The target is DNA polymerase subunit beta from the TACK group, or possibly one domain of it. Its site is a helix rich in lysine and arginine, together with the loop that follows and a few neighbouring residues.

Target sequence: MKYDDILEEVKRYLGRLSKRVEVKEAYLFGSTARGDRLMSSDVDLLIISPSVENMRPDERIRLVHTAWKYRLPADIFILTPAEFEYLKDKSVVLRDASKYWVKIL

The binder is an antibody Fv with this starting sequence: VH: QVQLQESGPGLVKPSQTLSLTCSFSGFSLSTSNMGVGWIRQPSGKGLEWLAHIDDEDEKAYNPSLKSRLTISKDTSKNQVSLKITSVTAADTAVYFCAHLFSLTRSFDYWGQGTLVTVSS VL: DIQMTQSTSSLSASVGDRVTITCRASQSGVAVRNWYQQKPGKAVKLLIYYASNLASGVPSRFSGSGSGTDYTLTISSLQQEDFATYFCQQSYDDIFTFGQGTKLEIK

Co-folded model of the target and the binder:
């Protein structure tokens, strides 16, 4: 699967997700963005949405995966803007990903 | 450069089917996150969303009107059509089509509207 | 059913005034909130998306704010060209609802 095909599918996914929540920002990272393989997914997405402030982690997981219709495995994470600001300097994963992630939105 | 133009019959008799066509330019329904919606406005009243269709052929209808509405698209002609069955005087309104941008859930470009009158 | 309420149907103000138009949603939470301007003889224009973001080409005197169920559109210094009807709009679960509209009349 070419990078551009993955990017187009992610954009369609974000449009579907936007039916339920405001998608303020979205970042592509992980093996697709770096060009190496990590775990079982080719697609790793970080979504920033103020709409999930009152959602528990399990509700967020169901939300973000319900709109994912593509055959490629995806790990999809969704944070509020406040959570993102707090975690981006404190999370090793977010600090590492931020060095190479691609802003989609 | 985004432009939308409604066309419709002007006058429709009660119990007939109202057919509307939206012709547009400056975007394509082959492009992701693009859609077209229909909104109507009775004289002196507010805006009522009717239906929309997107680039993935996903459709949504106003629940109070769903049984009477059919939306379809012809991507190669840049056209979207709406049919409303069994019309009554309550369906007299100005009908607008508008571009729907999926990521903001907004109608960012509108046609000028076309008046449809339902009268015996 | 999701409803948007604009309790004020008509509002009069003078050029230079600060004007606030309010909209109340029937549910709090995740819905998208947008604002539109309708002038006679002109196409409806998107003003504000996501409650507070100015659409392209909209003058900076327009602003939006709000959270939960209560949302506002503010015009900081009313101009003569701002005579129009203003609608709020909500989208949730692919359903769209407009408020009843607030007609702004300039004294």
């Amino acid at each position: 699967m070419k990078y551009d095909d993955i990017l187009e599918e992610v954009k369609r996914y974000l449009g579907r997700l936007s039916k339920r929540v405001e998608v303020k920002e979205a970042y592509l990272f992980g093996s697709t963005a770096r060009g190496d393989r990590l775990m079982s997914s080719d697609v790793d997405l970080l979504i920033i949405s103020p709409s999930v402030e009152n959602m528990r982690p399990d509700e967020r997981i169901r939300l973000v995966h319900t709109a994912w219709k593509y055959r490629l495995p995806a790990d999809i994470f969704i944070l509020t803007p406040a959570e993102f600001e707090y975690l981006k300097d404190k999370s090793v994963v977010l600090r590492d990903a931020s060095k190479y992630w691609v802003k989609i939105l | 450069q985004v432009q939308l133009q409604e066309s419709g019959p002007g006058l429709v008799k009660p119990s007939q089917t109202l057919s509307l066509t939206c012709s547009f330019s400056g975007f394509s329904l082959s492009t992701s996150n693009m859609g077209v919606g229909w909104i109507r406005q009775p004289s002196g009243k507010g805006l009522e969303w009717l239906a929309h269709i997107d680039d993935e052929d996903e459709k949504a209808y106003n629940p109070s009107l769903k049984s009477r509405l059919t939306i379809s698209k012809d991507t190669s002609k840049n056209q979207v059509s709406l049919k409303i069955t069994s019309v009554t005087a309550a369906d007299t309104a100005v009908y607008f089509c508008a571009h729907l941008f999926s990521l903001t859930r907004s109608f960012d470009y509108w046609g000028q509207g076309t008046l449809v009158t339902v009268s015996s | 059913d999701i409803q948007m309420t604009q309790s004020t149907s008509s509002l009069s103000a003078s050029v230079g005034d600060r004007v606030t138009i309010t909209c109340r949603a029937s549910q709090s939470g995740v819905a998208v909130r947008n604002w539109y301007q309708q002038k006679p003889g002109k196409a409806v224009k998107l003003l504000i998306y996501y409650a507070s973001n100015l659409a392209s080409g909209v003058p900076s005197r327009f602003s939006g704010s709000g959270s939960g169920t209560d949302y506002t559109l503010t015009i900081s210094s009313l101009q003569q060209e701002d005579f129009a009807t203003y609608f709020c709009q909500q989208s949730y679960d692919d359903i769209f609802t407009f408020g009843q509209g607030t007609k702004l009349e300039i004294k």

Binder residues are marked HC (heavy chain) or LC (light chain), and unmarked residues belong to the target. Numbering runs sequentially along each chain and follows no antibody scheme. Nothing here is measured in the lab: all structures and effects on binding are computational predictions.

At the start, HC Ser32 hydrogen-bonds to Glu8, and HC Asn33 to the backbone of Lys11. HC Asp55, HC Glu56, LC Asp94 and LC Asp93 form salt bridges with Arg12, Arg16, Lys19 and Arg20, respectively. HC Leu103 rests against Leu14 and Leu105, HC Arg105 against Ser18 and Lys19, and LC Tyr50 against Glu22. Each round compares a variant with the working design, the best one so far.

Round 1 puts histidine in place of LC Tyr50, in CDR-L2, and predicted affinity rises. The smaller ring lies against Glu22 as tyrosine does, and LC Val32 now touches that glutamate too, which may reflect a closer local fit. Histidine enters the working design.

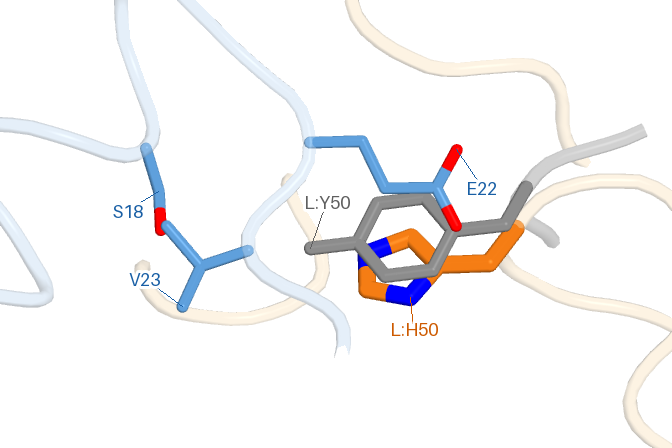
Histidine (new, orange) in place of LC Tyr50 (old, gray), with target residues Ser18, Glu22 and Val23 in blue. The close-ups each come from a single predicted structure, whose polar contacts are dashed; some don't hold up in repeat predictions, and the text doesn't count them.

In round 2, a variant with glycine in place of both HC Asn33 (CDR-H1) and LC Ala31 (CDR-L1) is predicted to bind worse. The hydrogen bond to the Lys11 backbone disappears, while LC position 31 only grazes Glu22 either way. The lost bond or floppier loops could be responsible, but the two substitutions cannot be judged separately.

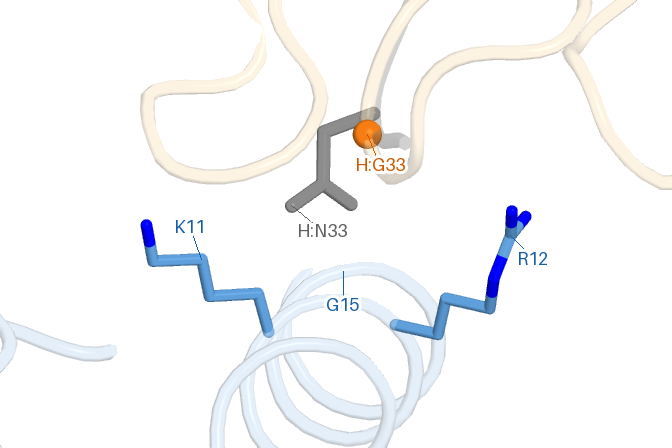
Glycine in place of HC Asn33, near Lys11, Arg12 and Gly15.

Round 3 combines isoleucine in place of HC Asn33 with tyrosine in place of HC Leu103, in CDR-H3, and scores below the working design. Isoleucine touches Lys11, but its side chain cannot form the hydrogen bond. Tyrosine keeps the contacts with Leu14 and Leu105 and adds Gly15, although a larger, more polar group may suit this greasy patch less well. Either change could carry the cost.

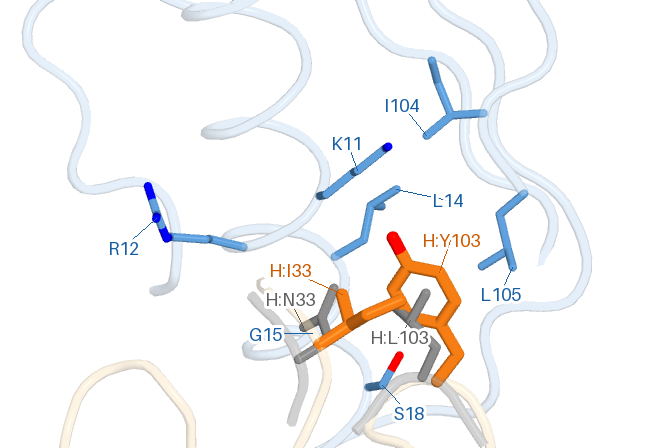
Tyrosine in place of HC Leu103 and isoleucine in place of HC Asn33, with Lys11, Leu14, Gly15 and Leu105.

Lysine in place of LC Val32, in round 4, is predicted to diminish binding. This CDR-L1 position keeps its contact with Glu22, reaches Val21 and gains a hydrogen bond to the Ser18 backbone. The added contacts do not explain the result; perhaps they fail to repay the cost of drawing a charged group out of water.

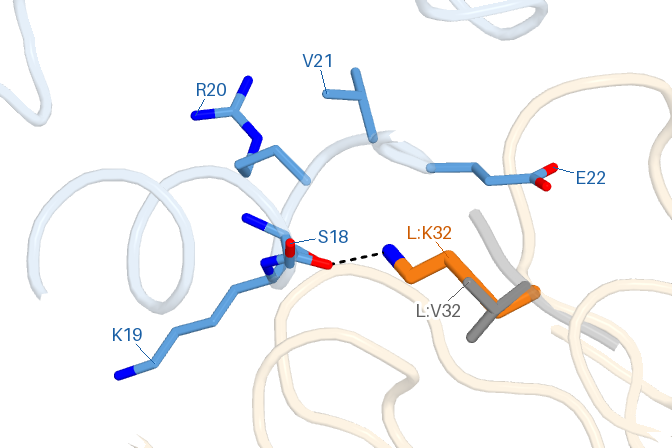
Lysine in place of LC Val32, beside the target stretch from Ser18 to Glu22.

With tryptophan in place of LC Asp93 in round 5, predicted affinity falls. The backbone hydrogen bond from this CDR-L3 position to Lys19 survives, but the salt bridge to Arg20 gives way to simple packing, and LC Asp94 no longer lies closely against Lys19. Aromatic bulk appears to be a poor exchange for the charge pair.

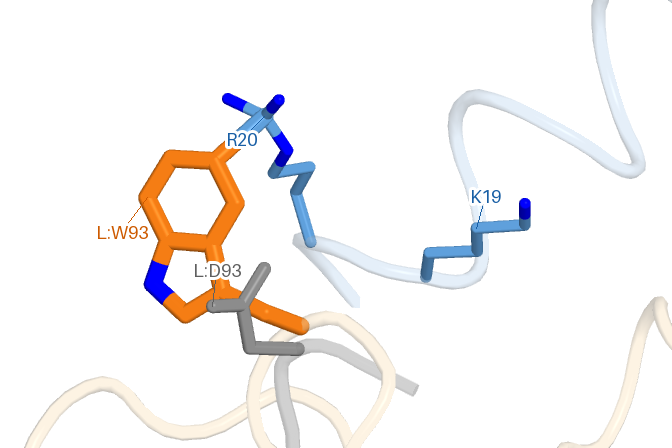
Tryptophan in place of LC Asp93, with Lys19 and Arg20.

Round 6 tries leucine in place of HC Glu56, in CDR-H2, and the variant is predicted to bind worse. Leucine cannot pair with Arg16 and only brushes Arg12. HC Asp55 also loses its salt bridge to Arg12, and HC Ser102 its contact with Gly15. A new bridge from HC Glu58 to Lys19 apparently does not compensate.

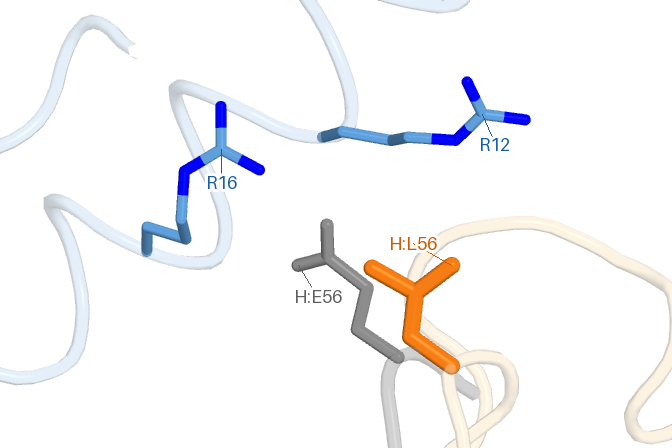
Leucine in place of HC Glu56, with Arg12 and Arg16.

In round 7, glutamine in place of LC Asp94 scores below the working design. The neutral amide still lies along Lys19 but forms no salt bridge, and the backbone hydrogen bond to Lys19 shifts from LC Asp93 to the glutamine. HC Glu58 again pairs with the lysine, which suggests that an acid elsewhere is no equal replacement.

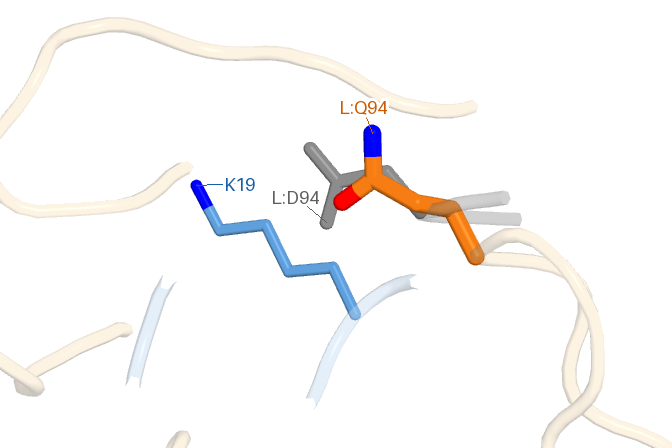
Glutamine in place of LC Asp94, next to Lys19.

Proline in place of LC Ala31, in round 8, is predicted to boost binding. Where alanine hardly reaches Glu22, proline sits against Arg20, Val21 and Glu22. LC Tyr92 now meets Arg20 and HC Ser32 gains a hydrogen bond to Arg12, though LC Val32 leaves Glu22. The ring plausibly stiffens CDR-L1 while fitting the end of the target helix. Proline is carried forward alongside LC His50.

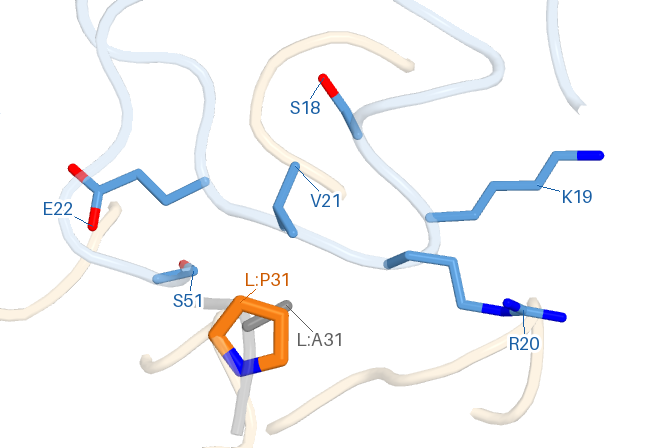
Proline in place of LC Ala31, with Arg20, Val21, Glu22 and their neighbours.

Round 9 puts arginine in place of LC Pro31, and predicted affinity drops. Although arginine could in principle pair with Glu22, it only skims that residue and gives up Arg20 and Val21. Packing also lapses between LC Tyr92 and Arg20, and between HC Glu56 and Arg12. A compact shape seems more useful here than a long, charged side chain.

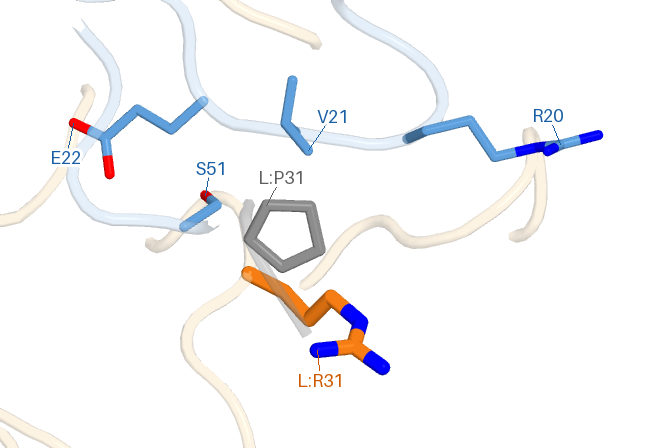
Arginine in place of LC Pro31, with Arg20, Val21, Glu22 and Ser51.

The round 10 variant, with arginine in place of HC Ser32, is predicted to bind worse. Serine's hydrogen bonds to Glu8 and Arg12 are exchanged for a salt bridge to Glu8 and packing against Lys11 and Arg12, and HC Leu103 loses touch with Leu105. The new positive charge lies close to that of Lys11, so repulsion may outweigh the bridge.

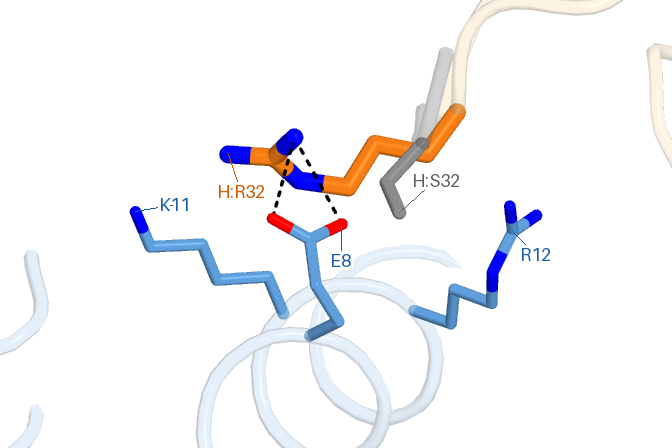
Arginine in place of HC Ser32, with Glu8, Lys11 and Arg12.

Round 11 pairs arginine in place of HC Glu56 with tryptophan in place of LC Tyr92, and predicted affinity falls sharply. The Arg16 salt bridge is gone, and the new arginine sits against the like-charged Arg12. HC Asp55 loses its bridge to Arg12, and HC Ser102 leaves Gly15. Tryptophan touches Arg20 as tyrosine does, so the charge reversal is the likelier cause, though it is not tested alone.

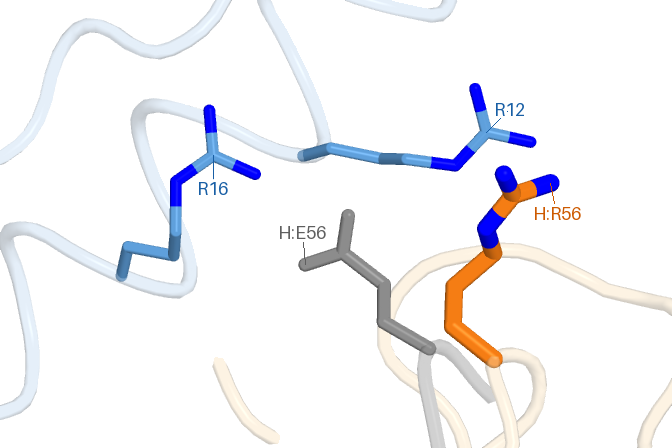
Arginine in place of HC Glu56, with Arg12 and Arg16.

In round 12, glutamate in place of HC Asn33 together with leucine in place of LC Pro31 scores far below the working design. Glutamate trades the hydrogen bond to the Lys11 backbone for packing and a salt bridge with that lysine. Leucine holds Arg20 and Val21 but not Glu22. HC Ser32 loses its bond to Arg12, and HC Ser102 its contact with Gly15. Either substitution may disturb the seating of the loops more than a new charge pair can offset.

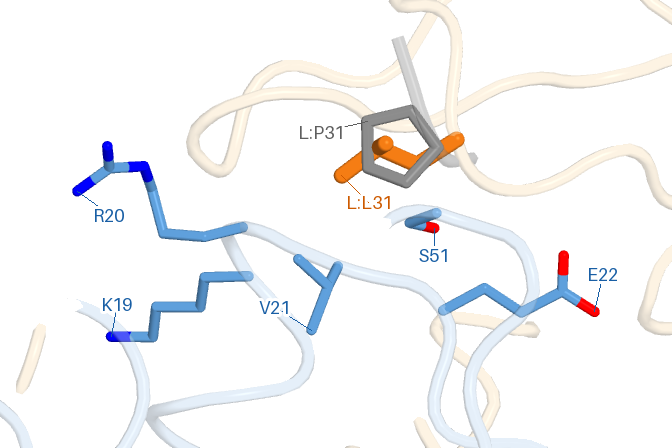
Leucine in place of LC Pro31, with Lys19 through Glu22 and Ser51.

Round 13 brings asparagine in place of HC Phe101 and tyrosine in place of LC Arg33, and the variant is predicted to bind better. Neither position has a lasting target contact before or after. Elsewhere, HC Glu58 gains a salt bridge to Lys69, while packing is lost between HC Ser102 and Gly15 and between LC Asp93 and Arg20, whose salt bridge remains. The effect looks indirect, perhaps through loop shape or less positive charge near a basic site. Neither substitution can be credited alone, and both join the working design.

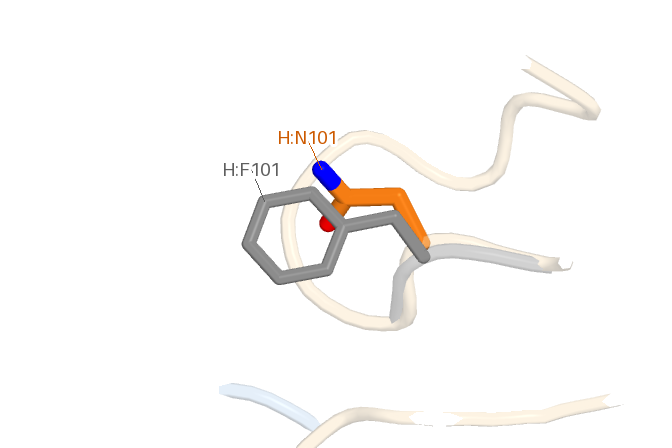
Asparagine in place of HC Phe101, with no target residue near enough to draw.

Round 14 restores tyrosine in place of LC His50, and predicted affinity is essentially unchanged. Both rings lie against Glu22, and LC Asp93 regains its packing with Arg20. The earlier advantage of histidine therefore seems to depend on the rest of the sequence. The working design keeps histidine.

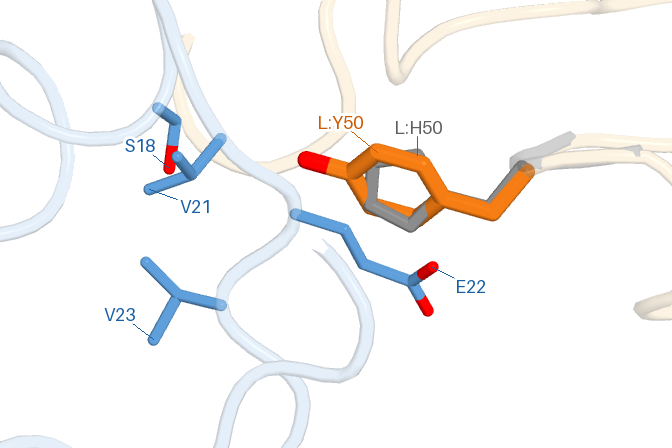
Tyrosine in place of LC His50, with Ser18, Val21, Glu22 and Val23.

Tyrosine in place of LC Asp93, in round 15, is predicted to diminish binding. It keeps the backbone bond to Lys19 and both touches and hydrogen-bonds to Arg20, but the salt bridge is lost. So are the backbone hydrogen bond from HC Ser30 to Arg12, the bridge from HC Glu58 to Lys69 and the contact of LC Tyr92 with Arg20. As with tryptophan, the missing negative charge is a likely reason.

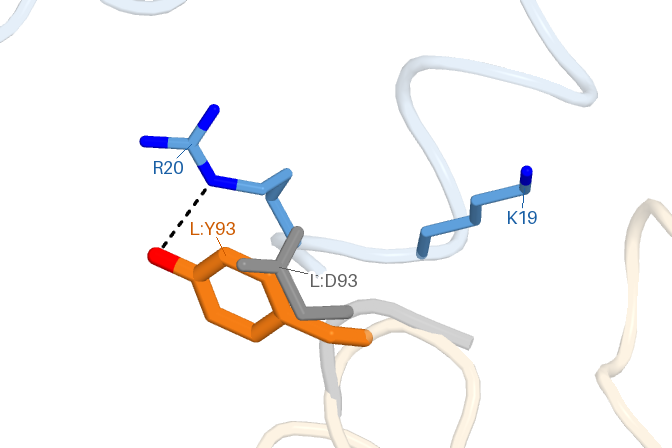
Tyrosine in place of LC Asp93, with Lys19 and Arg20.

Round 16 puts glutamine in place of HC Arg105 and lysine in place of LC Gly29, and scores about level with the working design. Glutamine covers Ser18 and Lys19 as arginine does, LC position 29 makes no steady contact either way, and HC Ser30 loses its backbone bond to Arg12. Packing at HC position 105 appears not to need a charge, though opposing effects could cancel. Neither substitution is kept.

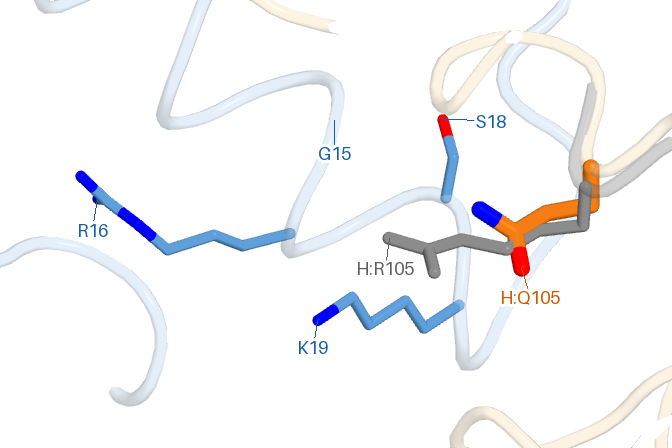
Glutamine in place of HC Arg105, with Gly15, Arg16, Ser18 and Lys19.

The best design of the series is that of round 13, carrying HC Asn101, LC Pro31, LC Tyr33 and LC His50. It is predicted to bind far better than the start, and its interface is modelled with confidence.

Final sequence: VH: QVQLQESGPGLVKPSQTLSLTCSFSGFSLSTSNMGVGWIRQPSGKGLEWLAHIDDEDEKAYNPSLKSRLTISKDTSKNQVSLKITSVTAADTAVYFCAHLNSLTRSFDYWGQGTLVTVSS VL: DIQMTQSTSSLSASVGDRVTITCRASQSGVPVYNWYQQKPGKAVKLLIYHASNLASGVPSRFSGSGSGTDYTLTISSLQQEDFATYFCQQSYDDIFTFGQGTKLEIK

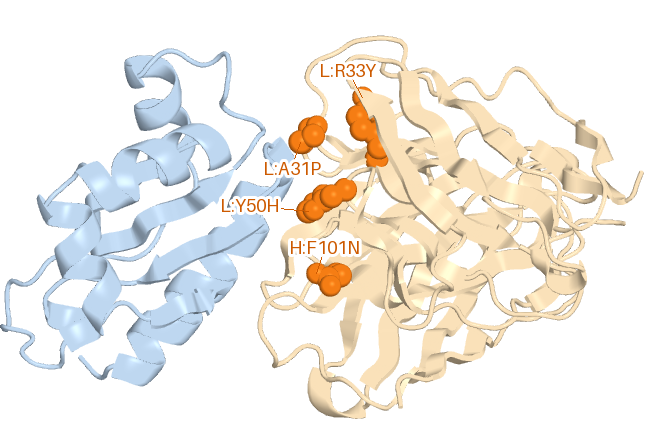
The final complex, with the target in pale blue, the binder in pale orange and side chains that differ from the start as orange spheres.

Against this target, the predictions favor acidic side chains facing the basic helix: HC Asp55 at Arg12, HC Glu56 at Arg16, LC Asp94 at Lys19 and LC Asp93 at Arg20. Single substitutions support the last three, and HC Glu58 adds a further pairing at Lys69. The predictions also favor a small hydrogen-bonding residue at HC position 32, and compact nonpolar ones, LC Pro31 and LC Val32, near the end of the helix.

HC Asn33 at the Lys11 backbone and HC Leu103 on the patch formed by Leu14 and Leu105 look worth keeping, as does the pair HC Asn101 and LC Tyr33, although all are tested only in combinations. LC position 50 and HC position 105 appear more tolerant, provided their packing remains. The changes to avoid are positive charge beside Lys11 or Arg12, long basic side chains at LC positions 31 and 32, and neutral replacements for the salt-bridging acids, even when those replacements add contacts of their own.